Client: The target is a DUF302 domain-containing protein from Bacteroidota, with this sequence: METQYTVTHISVKLESGFAEFTRELEAALGRLDVPALTKAGHDAEATTLAIKAMQGEDGMTLFNIEDLGHLLSLNGPSRTAKRYFVGNYLRASQIISTDIRLGLYAPLRVLVYEAEDQTAYAEYDLPSSQFSMFGDELITKSGFGLDTKLKNIITLADEWAKLKN

The starting minibinder is: SAEEAEEVAKKLKKVSKERAEKGVTSEDDDTKEWIIKQMIRLLQLLFEAGLLELFEDFIEEIPFEDDRDQAKRHYERYKKRAEENR

Backbone model:
């Protein structure tokens, strides 16, 4: 069975540079603490407390970073690009429990790169546009919430990166 | 200037009051983006005026709980950054 759907792609021209922006974005994101989750075991209250302790701005957590610039150097000049896997841990667990297929779309992917003119960009597919294809009201509503959280954390990181303090 | 900081704080409180009264139920990405920018601008204005601690008083005056919580996080981050960049 093949299904087609429309995805909205977002490209944000950053006002700050790549190095400054990625530093501030990484500072704003929470860090996944697997040992703490393992220690909590199957105790729901302990697991929730551990997740809340590791959350960043708006509950957004960093799951992984990939340095695409290094990868690209194998086939030409190195380029400045990082791919971020980010999301809200509690929300992800909720939507995946509703429909396991959401495990393909959570965590979210954000690409941050430097163009040839050294302008930095942050790009991603709008979560609501991906989540709405499953026809579930809870999942779609969760997608709209993530749209806002992702926009806010990118805006916040760009504004912090512009400060000279 | 301290006058600029007072004007920014007044506008932020007004917008936050409107959000608290309406019980914001739909997302307005432009309003949230504006709030983020103005809070960071206010922190910078107060810092440059040597009045950064007044941001604590501003936090307590913010009507909408979500906006107040965000302001607390911005304040703590700004203080940490200012100490590291000394």
């Amino acid at each position: 069975m093949e299904t087609q759907y429309t995805v909205t792609h977002i490209s944000v021209k950053l006002e700050s540079g790549f190095a400054e922006f990625t530093r501030e974005l990484e500072a704003a994101l929470g860090r996944l603490d697997v040992p703490a989750l393992t220690k909590a075991g199957h105790d729901a209250e302990a697991t929730t407390l551990a997740i809340k302790a590791m959350q960043g701005e708006d509950g957004m957590t960093l799951f992984n970073i990939e340095d695409l610039g290094h990868l690209l150097s194998l086939n030409g000049p190195s380029r400045t690009a990082k791919r971020y896997f980010v999301g809200n841990y509690l929300r992800a667990s909720q939507i995946i429990s509703t429909d396991i297929r959401l495990g393909l779309y959570a965590p979210l992917r954000v690409l941050v790169y430097e163009a040839e003119d050294q302008t930095a960009y942050a790009e991603y597919d709008l979560p609501s546009s991906q989540f709405s294809m499953f026809g579930d009201e809870l999942i779609t509503k969760s997608g709209f919430g993530l749209d806002t959280k992702l926009k806010n954390i990118i805006t916040l990181a760009d504004e912090w990166a512009k400060l000279k303090n | 200037s301290a006058e600029e900081a007072e004007e920014v704080a007044k506008k932020l409180k007004k917008v936050s009051k409107e959000r608290a009264e309406k019980g914001v139920t739909s997302e307005d990405d432009d309003t949230k983006e504006w709030i983020i920018k103005q809070m960071i601008r206010l922190l910078q204005l107060l810092f440059e005026a040597g009045l950064l601690e007044l941001f604590e008083d501003f936090i307590e005056e913010i009507p909408f709980e979500d906006d107040r919580d965000q302001a607390k996080r911005h304040y703590e981050r700004y203080k940490k950054r200012a100490e590291e960049n000394r």

Consultant: All the structures and binding outcomes here are computed predictions, not measurements.

Client: What happens with Ile36Val+Gln44Tyr, in the binder's second helix?

Consultant: The pair comes out behind the starting design in the prediction. Ile36 rests against the target's Asn152 and Leu156, while the shorter valine reaches only Leu156. Tyr44 touches target Leu163 just as glutamine does, and binder Tyr78 loses its hydrogen bond to target Asn165. Reduced coverage at 36 may contribute, though the substitutions are not separated.

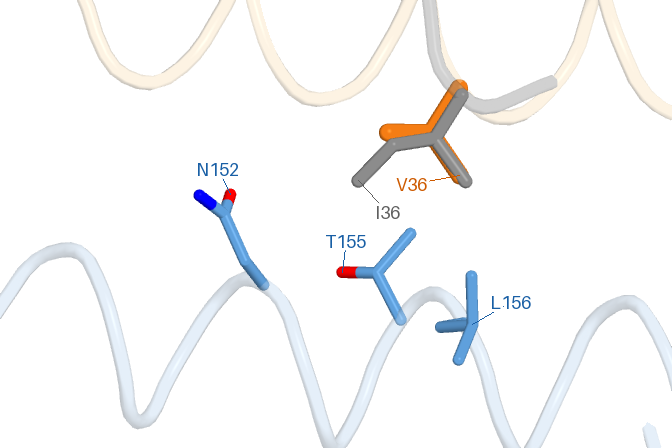
Ile36Val near Asn152, Thr155 and Leu156, with the old side chain gray, the new one orange and target residues blue. Dashes in these pictures mark polar contacts in a single prediction; only those that persist from model to model count as bonds in the text.

Client: And Glu33Trp+Lys37Leu, on the same helix?

Consultant: Predicted binding is weaker. Glu33 forms a salt bridge with target Lys151. Tryptophan gives that up to lie across Asn152, Thr155 and Leu156, and binder Ile36 loses both its contacts, perhaps crowded out by the ring. Leu37 keeps lysine's contact with target Glu159 but misses Thr155.

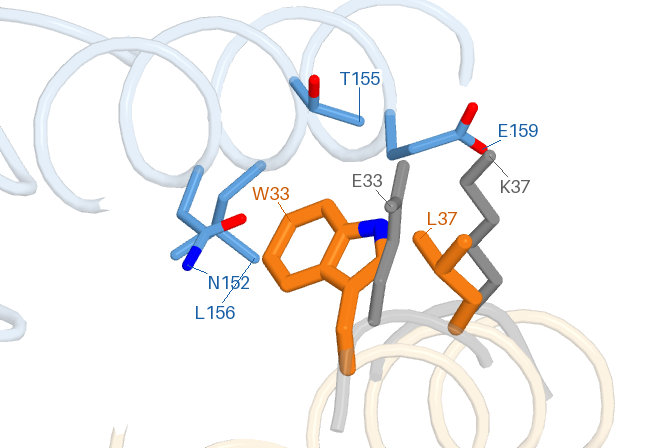
Glu33Trp+Lys37Leu near Asn152, Thr155, Leu156 and Glu159, with the old binder laid onto the new pose.

Client: How about Arg77Met+Tyr78Trp, in the fourth helix?

Consultant: The calculation disfavors it. Both new side chains still touch target Trp160, but Arg77's salt bridge and backbone hydrogen bond with target Glu24 disappear. Hydrogen bonds from binder positions 78 and 85 to target Asn165 also go, although binder Arg81 gains one. Tryptophan's bulk could be unsettling that corner, but neither substitution can be singled out.

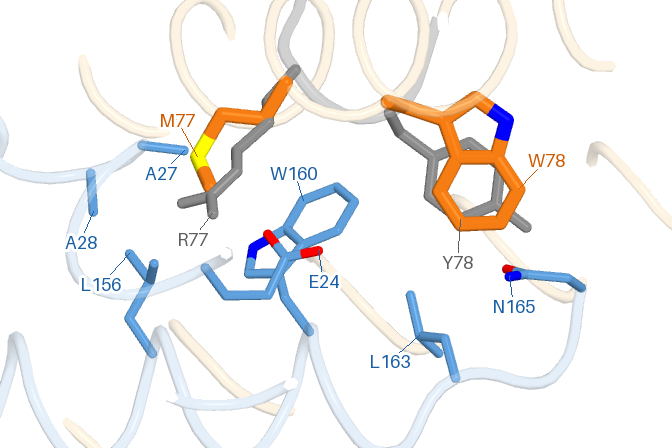
Arg77Met+Tyr78Trp with target residues including Glu24, Trp160, Leu163 and Asn165.

Client: What does Glu33Gln do alone?

Consultant: It is predicted to be tolerated, with no real change. The salt bridge to target Lys151 gives way to hydrogen bonds with that residue's backbone and with Asn152 and Thr155. A neutral polar group of the same length apparently compensates for the charge. The starting sequence remains the working design.

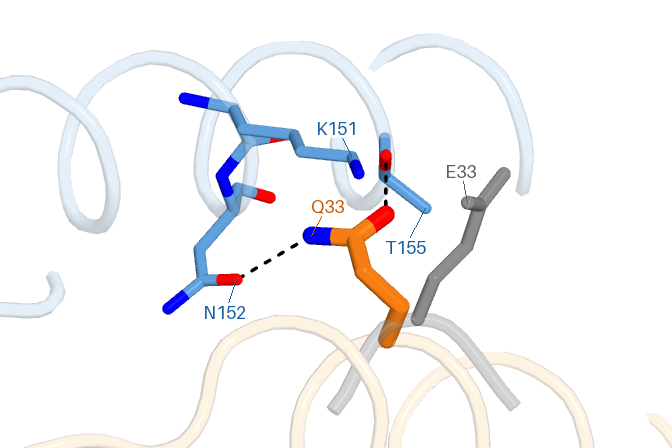
Glu33Gln beside target Lys151, Asn152 and Thr155.

Client: And Arg41Ala, in the second helix?

Consultant: The two designs are about level by the score. Neither side chain makes lasting contact with the target. Binder Tyr78 and Arg81 lose interactions with target Asn165, which suggests these matter little. The substitution is not kept.

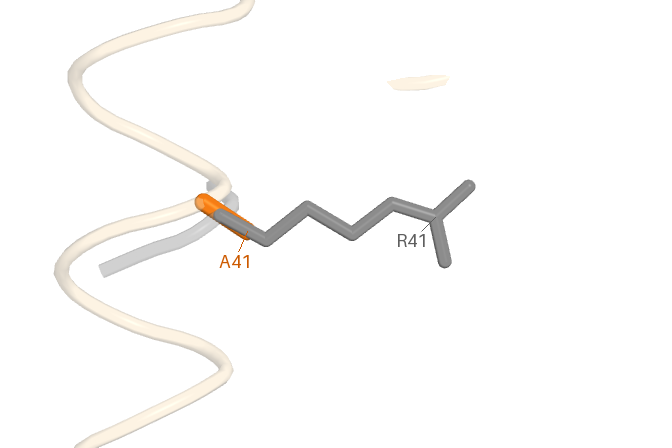
Arg41Ala, with no target residue close enough to draw.

Client: What about Lys37Met+Gln70Met?

Consultant: That is predicted to be severely damaging. Lys37 lies along the target's Thr155 and Glu159, while Gln70, in the fourth helix, only grazes Glu57 and Leu156. The variant has no reliable placement on the target, so its contacts cannot be read. Removing polar groups beside two acidic residues is a possible cause.

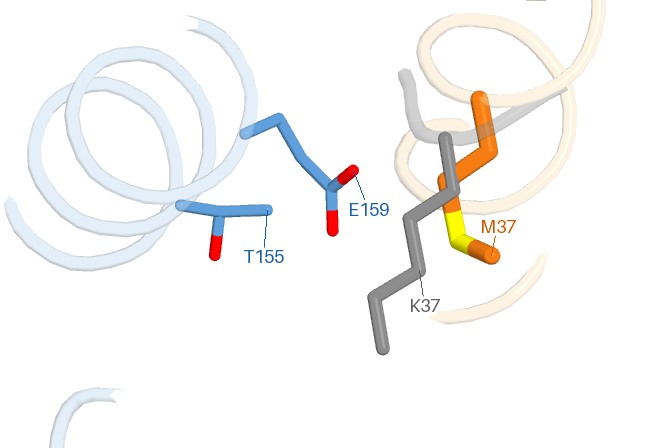
Lys37Met beside target Thr155 and Glu159.

Client: How does Asp28Thr fare, in the loop before the second helix?

Consultant: It comes out ahead in the prediction and becomes the working design. Neither residue at 28 holds a contact with the target, but its binder neighbor Glu27 now settles against target Gly145. I infer an indirect effect, with the loop sitting differently once its charge and shape change.

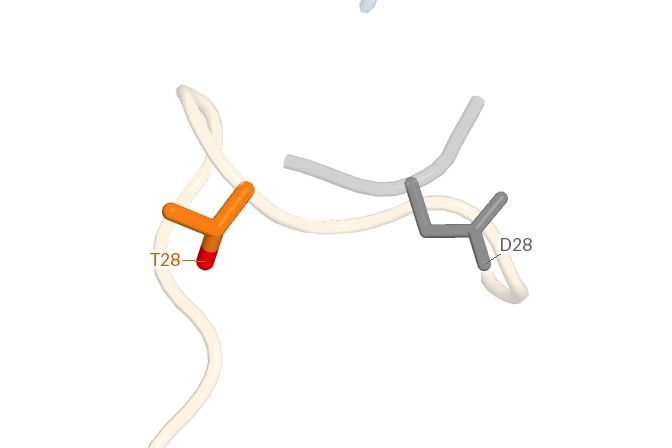
Asp28Thr, with the old binder laid onto the new pose and no target residue close enough to draw.

Client: And Tyr78Phe on that background?

Consultant: Predicted binding is essentially unchanged. Both rings lean on the target's Trp160 and Leu163, and tyrosine already lacks its hydrogen bond to Asn165 in this design. The hydroxyl looks dispensable, though Tyr78 stays for this step.

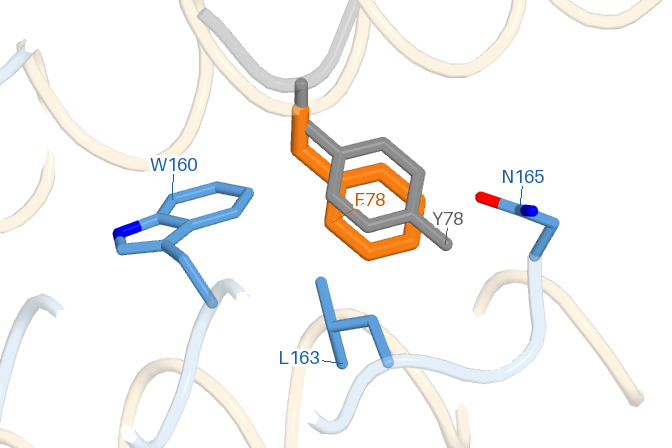
Tyr78Phe near target Trp160, Leu163 and Asn165.

Client: What comes of Met39Gln+His74Asn?

Consultant: The calculation favors the pair, and both join the working design. Position 39, in the second helix, has no persistent target contact either way. In the fourth helix, His74 touches the target's Leu156 and Trp160, whereas the smaller asparagine touches only Trp160. These contacts do not explain the gain, and either substitution could be responsible.

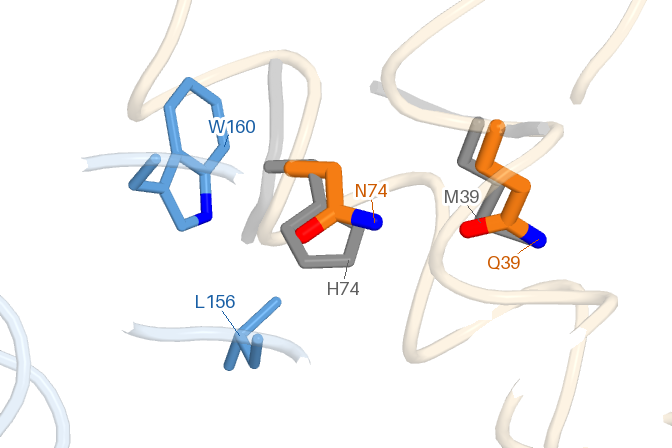
Met39Gln+His74Asn, with target Leu156 and Trp160.

Client: And Ser26Asp+Arg73Ile?

Consultant: This variant is inferior to the working design by the score. In the loop, Asp26 keeps serine's backbone hydrogen bond to target Thr148 and adds salt bridges with Arg91 and Lys149, but also approaches the like-charged Asp58. In the fourth helix, isoleucine gives up Arg73's salt bridge with target Glu57 and hardly reaches it. The repulsion, the lost bridge or both may outweigh the new pairings.

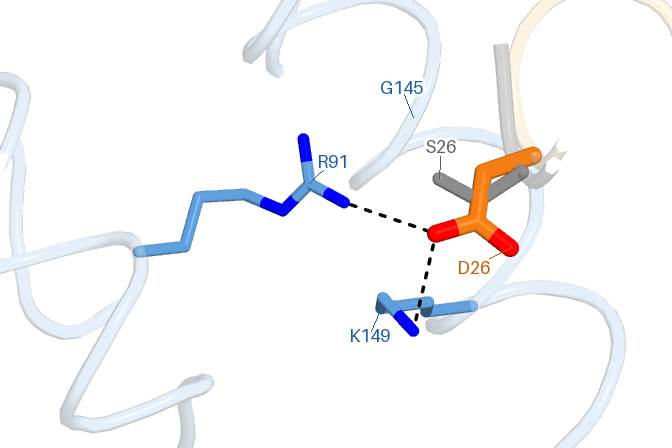
Ser26Asp near target Arg91, Gly145 and Lys149.

Client: How does Asp29Asn+Phe47Tyr compare?

Consultant: It falls behind in the prediction. Loop position 29 just brushes target Thr148 with either side chain, and neither ring at 47, in the second helix, engages the target consistently. The contacts offer no explanation.

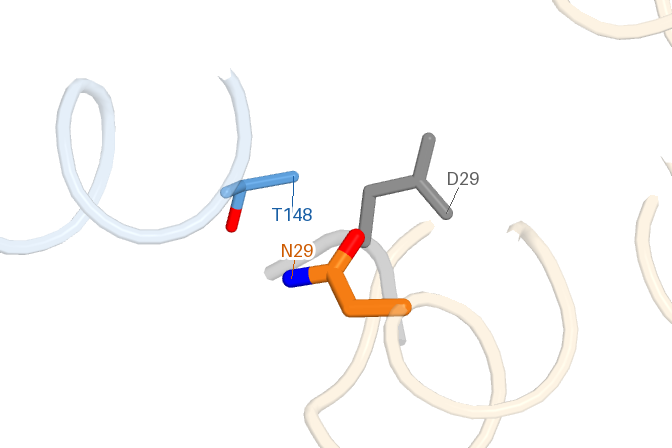
Asp29Asn beside target Thr148.

Client: What about Glu27Ala+Arg77Pro?

Consultant: Predicted binding is far weaker, and no dependable bound arrangement emerges. In the working design, Glu27 forms a salt bridge with target Arg91 and rests on Lys141 and Gly145, while Arg77 pairs with Glu24 and touches Trp160. Alanine lacks glutamate's charge and reach, and proline tends to break helices. Either could account for the drop.

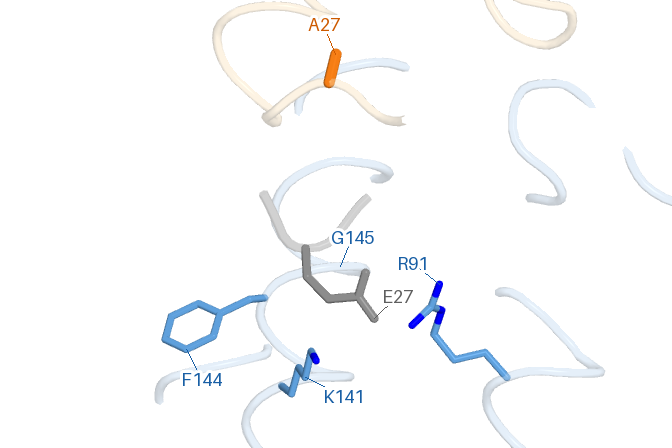
Glu27Ala near Arg91, Lys141, Phe144 and Gly145, with the variant laid onto the earlier design's pose.

Client: And Arg77Ile+Tyr78Met?

Consultant: The pair is predicted to be advantageous, and the working design takes both. Ile77 gives up the salt bridge to target Glu24 and Met78 loses touch with Leu163, yet both stay against Trp160, and binder Leu43 now joins them. A branched side chain beside a flexible one may fit around that ring more snugly. Since Arg77Met+Tyr78Trp fares poorly, shape seems to matter beyond being nonpolar.

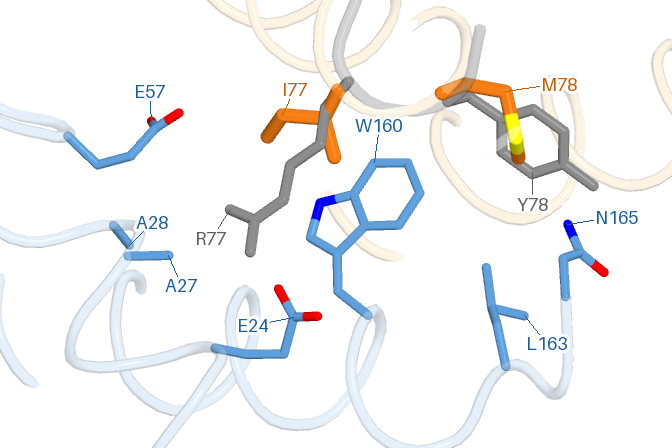
Arg77Ile+Tyr78Met with target residues including Glu24, Trp160, Leu163 and Asn165.

Client: What does Glu33Asp+Leu43Asn do, in the second helix?

Consultant: It is disfavored by the calculation. The shorter Asp33 retains the salt bridge to target Lys151 but loses the hydrogen bond to Thr155, and polar Asn43 drops leucine's contact with Trp160. Binder Glu27 also parts from target Gly145, and Ile40 from Leu163. Less reach at 33 and less nonpolar cover at 43 are both plausible costs.

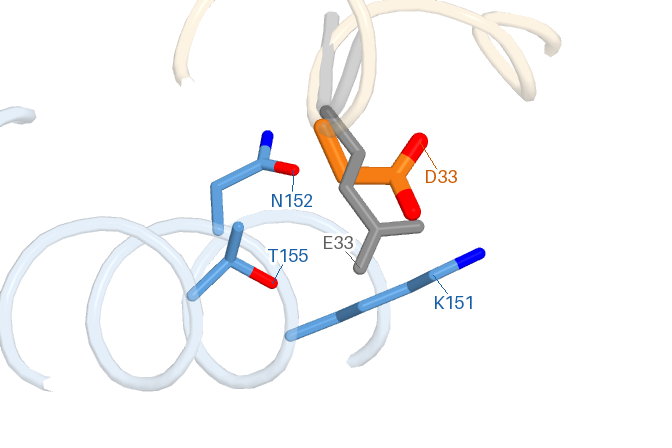
Glu33Asp beside target Lys151, Asn152 and Thr155.

Client: And Glu27Arg+Ile40Leu?

Consultant: Predicted binding weakens. Reversing the charge at 27 removes the salt bridge with target Arg91 and the contacts with Lys141 and Gly145, leaving only Phe144. Leu40 adds target Leu156 to isoleucine's contacts with Glu159, Trp160 and Leu163, but binder Leu43 and Arg81 no longer lie against Trp160. The charge mismatch or the disturbed packing could be at fault.

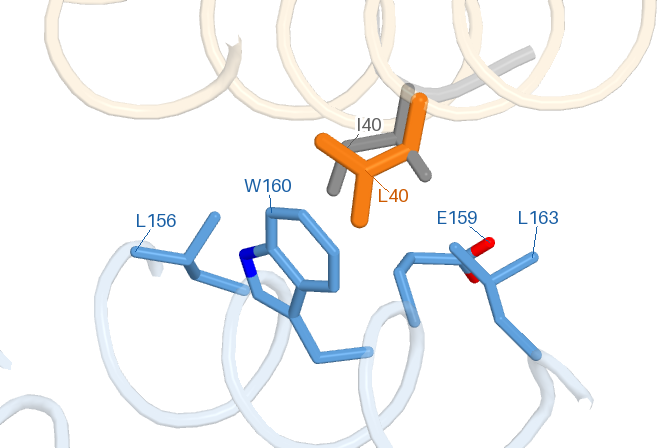
Ile40Leu among target Leu156, Glu159, Trp160 and Leu163.

Client: Which design is best overall?

Consultant: The one carrying Asp28Thr+Met39Gln+His74Asn+Arg77Ile+Tyr78Met. It is far superior to the start by the score, with a confidently predicted interface.

Its sequence is: SAEEAEEVAKKLKKVSKERAEKGVTSETDDTKEWIIKQQIRLLQLLFEAGLLELFEDFIEEIPFEDDRDQAKRNYEIMKKRAEENR

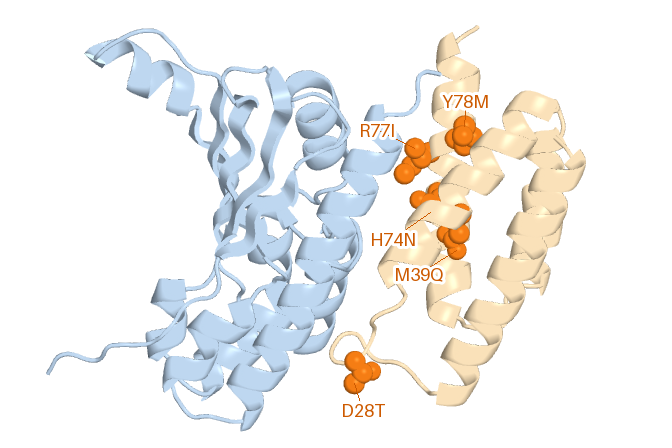
The final complex, with the target pale blue, the binder pale orange and side chains that differ from the start as orange spheres.

Client: So what does this target want from a binder?

Consultant: The predictions favor close, mostly nonpolar cover of the target's helical face around Leu156, Trp160 and Leu163. Binder Ile36, Ile40, Leu43, Ile77 and Met78 supply it, with the small, polar Asn74 alongside.

Around that patch, they favor complementary polar groups: binder Glu27 at target Arg91, Lys37 near Glu159, Arg73 at Glu57, and Arg81 at Glu24 and the backbone of Trp160 and Leu163. Position 33 suits glutamate or glutamine, both long enough to bridge target Lys151 and Thr155. Loop position 28 does better as threonine than aspartate, even without a steady contact.

The calculations discourage tryptophan at 33 or 78, proline at 77, shorter side chains at 33, 36 or 43, and removing the charge at 27, 37 or 73. Each of those warnings comes from paired substitutions, so the individual blame remains uncertain.